Interviewer: An aspartate sits exposed on a helix of SrrA, a transcriptional regulatory protein from Nocardioides, with a leucine beside it. How does our nanobody meet it?

Target sequence: MPTVLIVDDDDDVRMVTSLSLSRVGGWDVLEASRGREAIDLARAAQPDAILLDLMMPEMDGITAFGLLQEDAATRHIPVILLTAKSRVGATQPWDGLAVAGVLAKPFSPMQLPGDVAALLGWETT

Starting nanobody: EVQLVESGGGLVQTGDSLRLSCAASGSTSGIRSMAWFRQAPGKQRELVARVLRNGNAAYADFAKVRFTISRDTAKQTVYLQMSSLRPEDTAVYYCAVIKDVRLYWGQGTQVTVSS

Predicted structure:
């Protein structure tokens, strides 16, 4: 049973995401509300994947991803970025980064586990 | 809420040993793992070691040889045995637990290793 770390500063989004992955997906979950907390938790718990909100106070998701990649203990953990819709044709802040995928908000709680599994290559059962 | 109290820090000389303790109290149900972090002046906080409920432990590279983490589940206490201490081990050492879905921190205990 995979463990997924959910990182989002919005309490409601984080709760819905957590319930989606745990109740609908049947996965174990961990939560962080800030980038620094996420990095510390990833080091301590070694989740199988991280869903990382792009826009957070103090440390945004791009910065947090960079720190996760710099540390040998966490660089192997696949990261999916969560973001609001981007303008068509614009350069995106994640262009060139080795993220496992990007998911737009808002998302369907019923579909989210399947979308995550597809990006990570996990079997759904 | 869970409360974490570290003890055992202090000033020691190069080559000494030191044992840190951290007791969890209050709302302790749901503790999944316990860990030690450290933060040296001017540096980012870094994991030293962690231990799972089943006793499985992992260490940062710098800690693998010289440090041992252990837990006493009955006392809800985690220990860090530090041997062959060096000046670069000088830091504030923080106890942390993963409880339910979140990480919780102690206040930290200072370890200072003089040459």
């Amino acid at each position: 049973m995979p463990t997924v770390l959910i990182v989002d500063d919005d309490d409601d989004v984080r709760m819905v995401t957590s319930l989606s992955l745990s109740r609908v997906g049947g996965w174990d979950v961990l939560e962080a509300s800030r980038g620094r907390e996420a990095i510390d938790l990833a080091r301590a718990a070694q989740p199988d994947a991280i869903l990382l909100d792009l826009m957070m106070p103090e440390m945004d998701g791009i910065t947090a991803f960079g720190l996760l990649q710099e540390d040998a203990a966490t660089r192997h953990i696949p990261v999916i970025l969560l973001t609001a819709k981007s303008r068509v044709g614009a350069t995106q802040p994640w262009d060139g980064l080795a993220v496992a995928g990007v998911l737009a908000k808002p998302f369907s709680p019923m579909q989210l586990p399947g979308d995550v599994a597809a990006l990570l290559g996990w079997e759904t059962t | 809420e869970v409360q974490l109290v570290e003890s055992g820090g202090g000033l020691v000389q190069t080559g000494d040993s030191l044992r840190l303790s951290c007791a969890a109290s209050g709302s302790t149900s749901g503790i999944r793992s316990m860990a030690w972090f450290r933060q040296a002046p001017g540096k980012q906080r870094e994991l030293v070691a962690r231990v799972l409920r089943n006793g499985n432990a992992a260490y940062a590279d710098f800690a693998k040889v010289r440090f041992t983490i252990s837990r006493d589940t009955a006392k809800q206490t985690v220990y860090l045995q530090m041997s062959s201490l060096r000046p670069e081990d000088t830091a504030v050492y923080y106890c942390a637990v993963i409880k339910d879905v979140r990480l919780y921190w102690g206040q930290g205990t200072q370890v200072t290793v003089s040459s």

Designer: Every structure and effect here is a prediction, and none comes from measurement. Numbering each chain sequentially, that is the target's Asp40. The binder's framework Arg45 forms a salt bridge with it, while Phe37, Leu103 and Trp105 rest against it. The binder's CDR3 loop also reaches a neighbouring target strand, from Val29 to Glu31.

Interviewer: Is the Arg32Tyr + Arg50Glu + Val101Tyr + Arg102His design predicted to bind less well than its parent, the starting nanobody?

Designer: Yes, far less well, with no reliable placement on the target. In the parent, Arg32 in CDR1 pairs with the target's Asp28, and Arg102 in CDR3 with its Glu37. Removing three arginines probably suits this acidic surface badly, but no single change can be blamed.

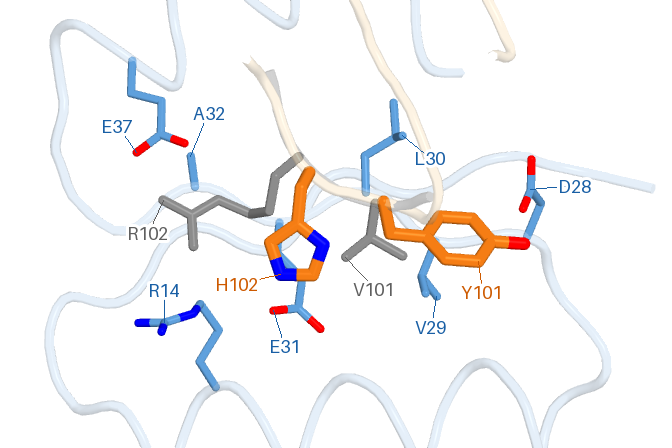
Val101Tyr and Arg102His laid onto the parent's pose near target Glu31 and Glu37, with old side chains gray, new ones orange and target residues blue. Dashes in these pictures mark polar contacts in a single prediction; only those that persist from model to model count as bonds in the text.

Interviewer: How would you describe the impact of Val101Thr on binding?

Designer: Negligible, by prediction, so the parent stays. Like valine, threonine lies along the target's Val29, Leu30 and Glu31 and makes a backbone-to-backbone hydrogen bond with Glu31. It adds another hydrogen bond to Glu31, without evident benefit.

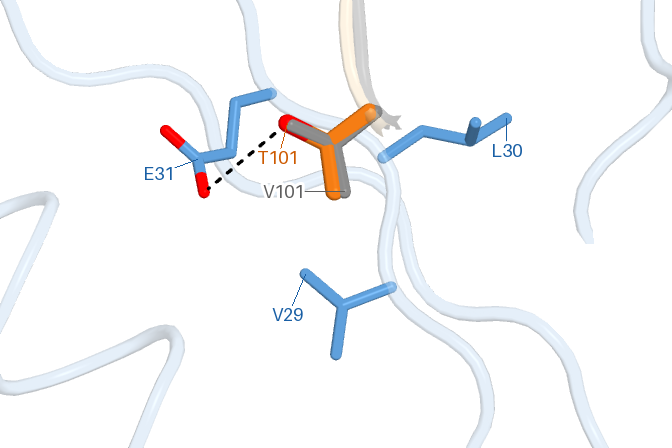
Val101Thr beside target Val29, Leu30 and Glu31.

Interviewer: Consider Leu103Asn. Does it raise, lower or preserve predicted binding?

Designer: It lowers it sharply, leaving no dependable pose. This CDR3 leucine covers the target's Asp40 and Leu41. Asparagine is shorter and polar, so I infer that the nonpolar contact matters.

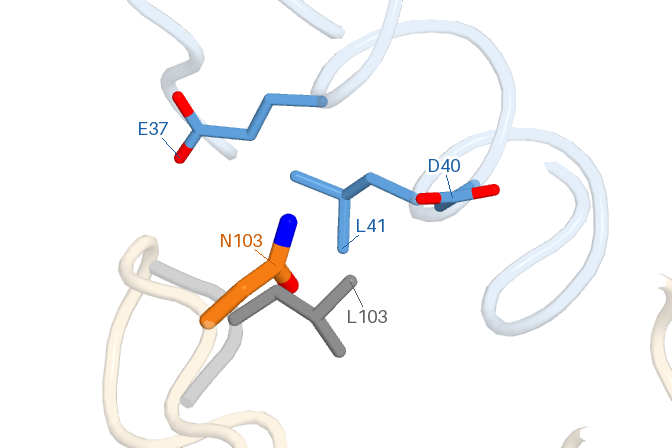
Leu103Asn laid onto the parent's pose near target Glu37, Asp40 and Leu41.

Interviewer: Hypothetically, would Ile98Val + Val101Thr make binding worse or better?

Designer: Better in the model, and this becomes the parent. Val98 in CDR3 keeps isoleucine's contacts with the target's Leu41, Ala44 and Ala45. The binder's Ser33 gains a hydrogen bond to the backbone of Ala44, while its Leu47 loses touch with that alanine. Since Val101Thr alone is neutral, the smaller valine probably helps, perhaps in concert with the threonine.

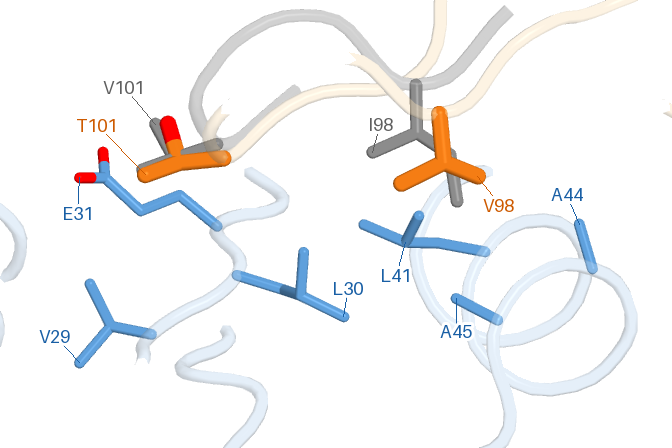
Ile98Val and Val101Thr with target Val29 to Glu31, Leu41, Ala44 and Ala45.

Interviewer: Is Ala35Ile + Arg50Tyr expected to bind less well than this parent?

Designer: Yes, much less well, and its placement is uncertain. Ala35 in CDR1 grazes the target's Ala44, and Arg50 in CDR2 leans on it. A larger branched side chain and a rigid ring may crowd that spot, though either could be responsible.

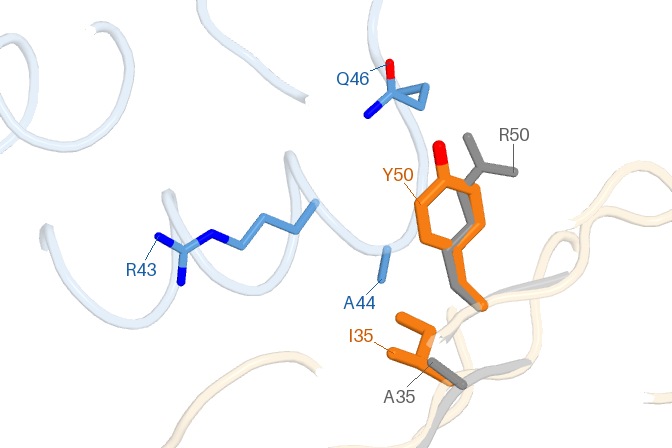
Ala35Ile and Arg50Tyr laid onto the parent's pose near target Arg43, Ala44 and Gln46.

Interviewer: What impact does Asp100Ile have?

Designer: A negative one, the model suggests. Either residue at this CDR3 position only brushes the target's Val29 and Leu30, and the binder's Arg45 even gains a backbone hydrogen bond to the target's Arg43. The contacts don't explain the decline.

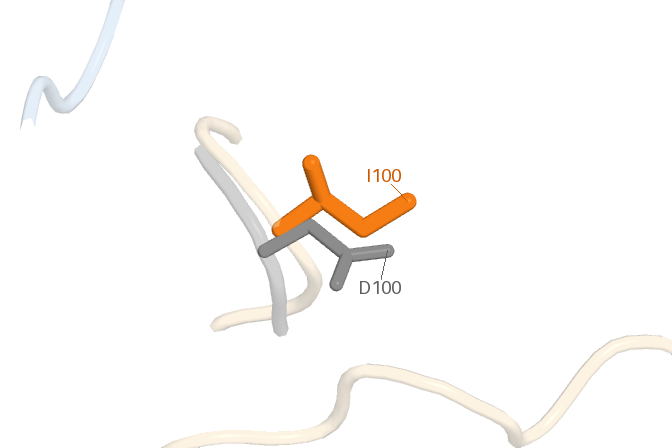
Asp100Ile, with no target residue close enough to draw.

Interviewer: Take Ala57Thr. Does it raise, lower or preserve binding?

Designer: It raises predicted binding and is carried forward. Neither residue at this CDR2 position holds a contact with the target, and the binder's Arg32 loses a hydrogen bond to the backbone of target Val29. Any benefit is presumably indirect.

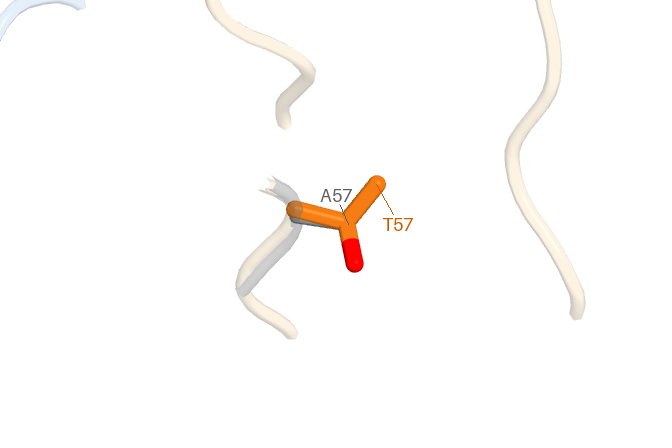
Ala57Thr, with no target residue near enough to show.

Interviewer: Would Ser33Ala + Ala58Gly + Lys99Arg + Asp100Lys make binding worse or better?

Designer: Better, as computed, so all four enter the parent. Position 33 in CDR1 gives up its hydrogen bond to the target's Ala44, and Val98 also loses contact there, while Arg32 settles more closely against the target's Asp28. Positions 58 and 99 stay clear of the target, and 100 remains marginal. Extra positive charge may suit the acidic surface, but the credit can't be divided.

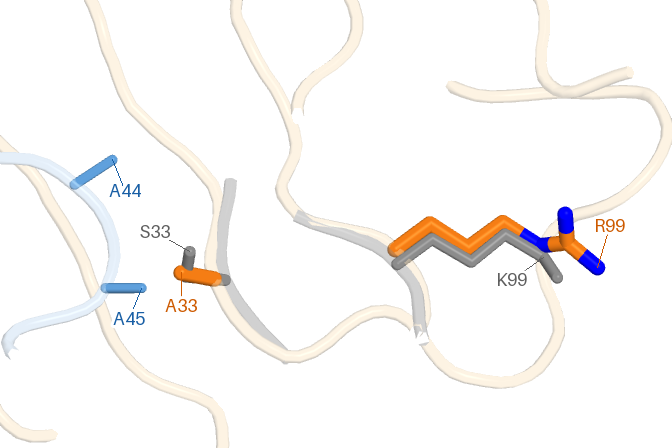
Ser33Ala and Lys99Arg, with target Ala44 and Ala45.

Interviewer: Does Ala35Ser + Val98Phe + Arg102Lys + Leu103Val bind less well than the parent?

Designer: Far less well, by prediction, with no trustworthy pose. The parent's Val98 and Leu103 both touch the target's Leu41, and enlarging one while shortening the other could spoil that fit. Lysine may also reproduce Arg102's salt bridge to target Glu37 poorly. These possibilities remain entangled.

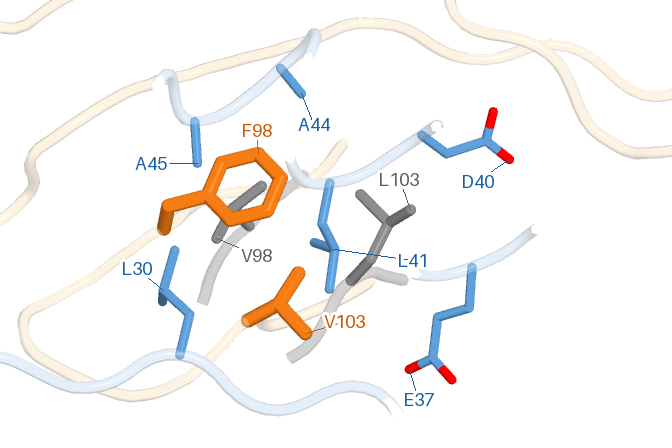
Val98Phe and Leu103Val near target Leu30, Asp40, Leu41 and Ala44.

Interviewer: How would you describe the effect of Ala33Asp?

Designer: Positive in the model, giving a new parent. Alanine only skims the target's Ala44 and Ala45, whereas aspartate sits against Ala45. In CDR2, Leu52 now meets the target's Gln46, and Arg53 forms a salt bridge with its Asp28, though Arg32 and Val98 each give up some packing. An acid is a surprising fit for this surface, and it may work by positioning neighbouring binder residues.

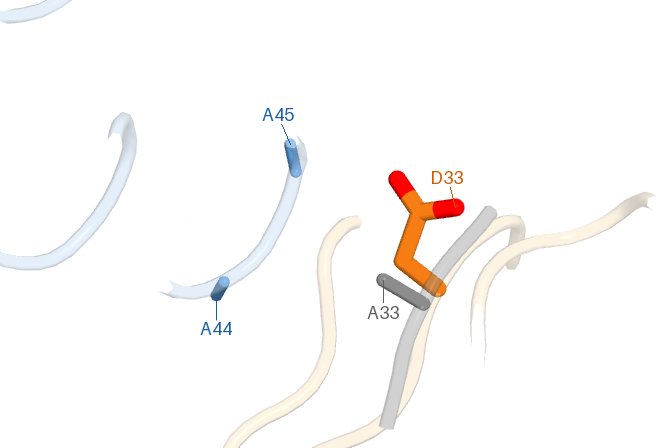
Ala33Asp beside target Ala44 and Ala45.

Interviewer: Consider Arg32Gln + Asp33Glu + Arg102Tyr + Leu103Ile. Does predicted binding rise, fall or hold?

Designer: It falls steeply, and the model cannot place the binder with confidence. The arginines that pair with the target's Asp28 and Glu37 are gone, and the side chains against its Ala45 and Leu41 are reshaped. Any of these could contribute.

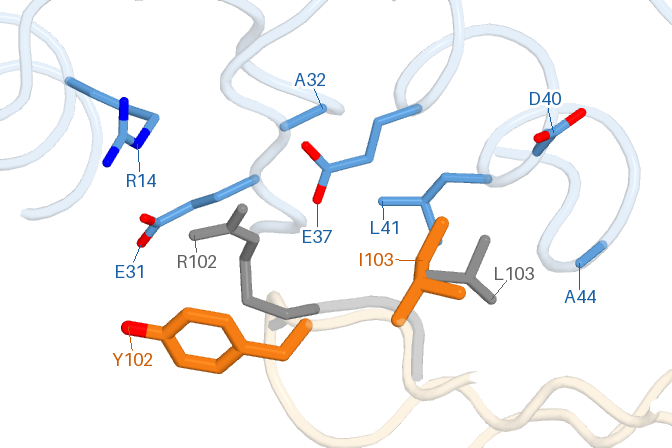
Arg102Tyr and Leu103Ile laid onto the parent's pose near target Glu31, Glu37, Asp40 and Leu41.

Interviewer: Would Arg32Lys make binding worse or better?

Designer: Neither, by prediction, and the parent keeps arginine. Arginine bridges to the target's Asp28 and lies against Leu30, while lysine merely grazes Val29 and Leu30. That particular salt bridge therefore seems dispensable.

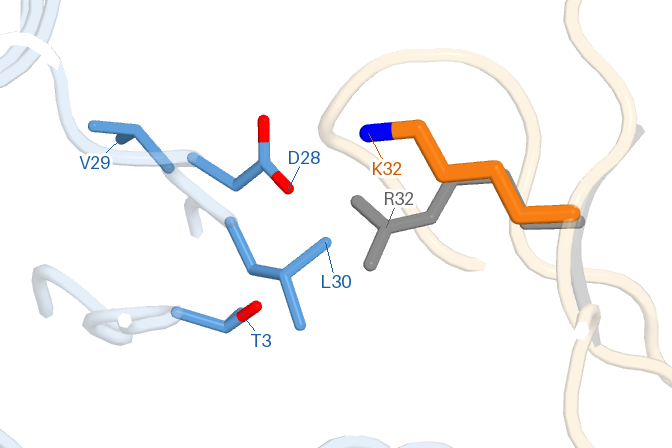
Arg32Lys near target Asp28, Val29 and Leu30.

Interviewer: Is Arg32Ala predicted to bind less well than the parent?

Designer: Yes, less well. Alanine makes no lasting contact with the target. Given that lysine is tolerated, the position seems to need length, positive charge or both.

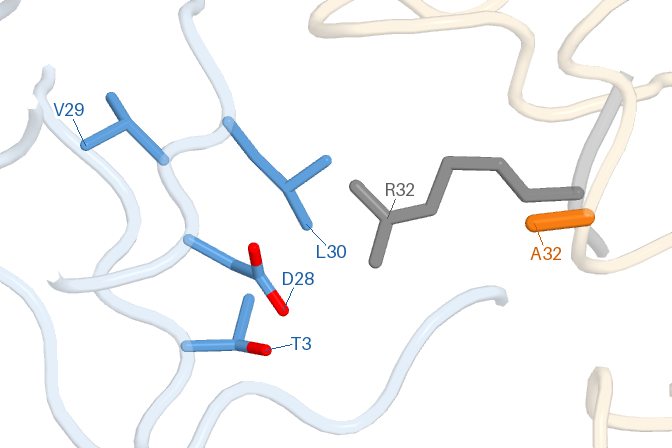
Arg32Ala near target Asp28, Val29 and Leu30.

Interviewer: What is the impact of Arg50Lys?

Designer: Negligible in the model, so it isn't kept. Lysine preserves the contacts with the target's Ala44 and Gln46 and adds a hydrogen bond to the backbone of its Arg43, while the binder's Leu52 leaves Gln46. Either long, basic side chain appears to serve.

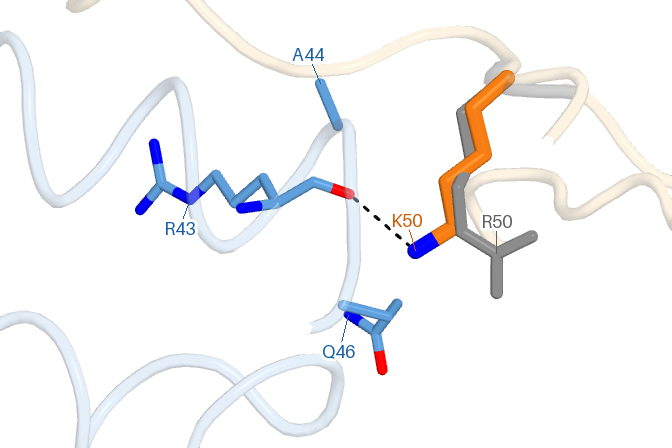
Arg50Lys beside target Arg43, Ala44 and Gln46.

Interviewer: Take Leu52Ala. Does it raise, lower or preserve binding?

Designer: It preserves predicted binding, and the parent stands. Leucine's contacts with the target's Ala45 and Gln46 vanish, as does Arg53's salt bridge, while Arg50 gains a hydrogen bond to the backbone of target Ala44. This edge of the interface seems adaptable, so those CDR2 contacts may not explain the gain from Asp33.

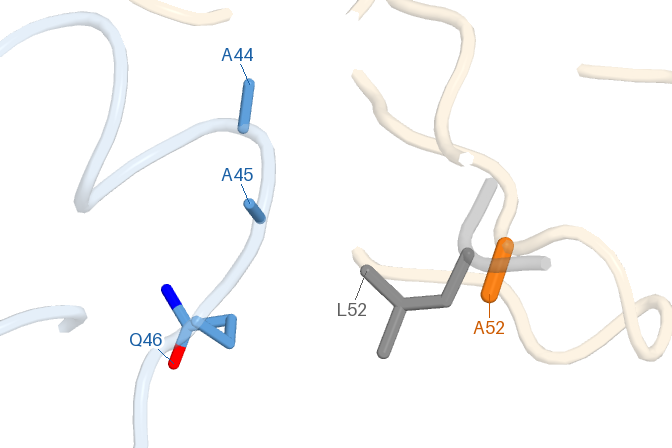
Leu52Ala near target Ala44, Ala45 and Gln46.

Interviewer: Hypothetically, would Arg50Thr + Val98Ala + Arg102His + Leu103Arg be worse or better?

Designer: Much worse, as modelled, with no settled pose. Both nonpolar partners of the target's Leu41 are altered, one shrunk and one charged, and the arginines facing its Ala44 and Glu37 are replaced. The damage fits the Leu103Asn result, but it can't be pinned on one position.

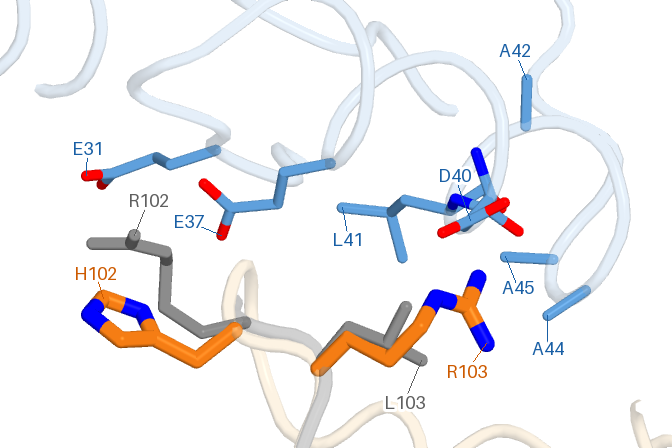
Arg102His and Leu103Arg laid onto the parent's pose near target Glu31, Glu37, Asp40 and Leu41.

Interviewer: Does Asp33Ala + Arg53Lys + Thr57Ala + Arg99Lys bind less well than the parent?

Designer: Yes, the prediction is weaker. Position 33 slips off the target's Ala45, Lys53 fails to bridge to its Asp28, and Leu52 leaves its Gln46, although Val98 regains Ala45. Positions 57 and 99 still make no steady contact. Undoing two individually helpful changes, at 33 and 57, plausibly contributes.

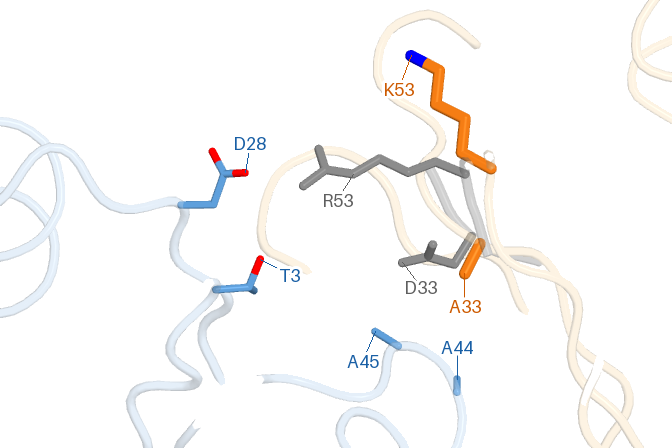
Asp33Ala and Arg53Lys with target Asp28, Ala44 and Ala45.

Interviewer: Which design is best overall?

Designer: The one that introduces Ala33Asp. Relative to the start it carries Ser33Asp + Ala57Thr + Ala58Gly + Ile98Val + Lys99Arg + Asp100Lys + Val101Thr. Its predicted binding is far better, and its interface is modelled with confidence.

Final nanobody: EVQLVESGGGLVQTGDSLRLSCAASGSTSGIRDMAWFRQAPGKQRELVARVLRNGNTGYADFAKVRFTISRDTAKQTVYLQMSSLRPEDTAVYYCAVVRKTRLYWGQGTQVTVSS

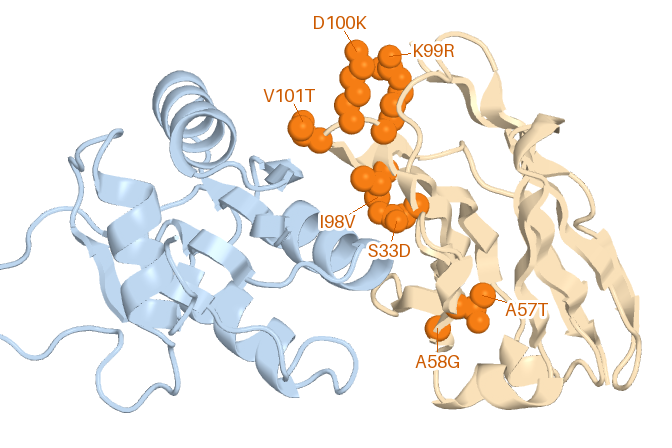
The whole final complex, with the target pale blue, the binder pale orange and side chains that differ from the start as orange spheres.

Interviewer: So what does this target want from a binder?

Designer: The predictions favor nonpolar cover for the target's Asp40 and Leu41, with leucine at binder position 103 and a compact valine at 98. Framework Phe37, Arg45 and Trp105 also surround Asp40, though their importance is untested. Valine or threonine at 101 can pair its backbone with the target's Glu31.

They also favor long, basic side chains at binder positions 32 and 50, aspartate over alanine at 33, and threonine at 57, while 52 can shrink. Arg102, facing the target's Glu37, looks worth keeping: every design replacing it fares far worse, though always with other changes alongside.

They argue against asparagine at 103, alanine at 32 and isoleucine at 100, and more tentatively against added bulk near the target's Ala44 or stripping several positive charges at once.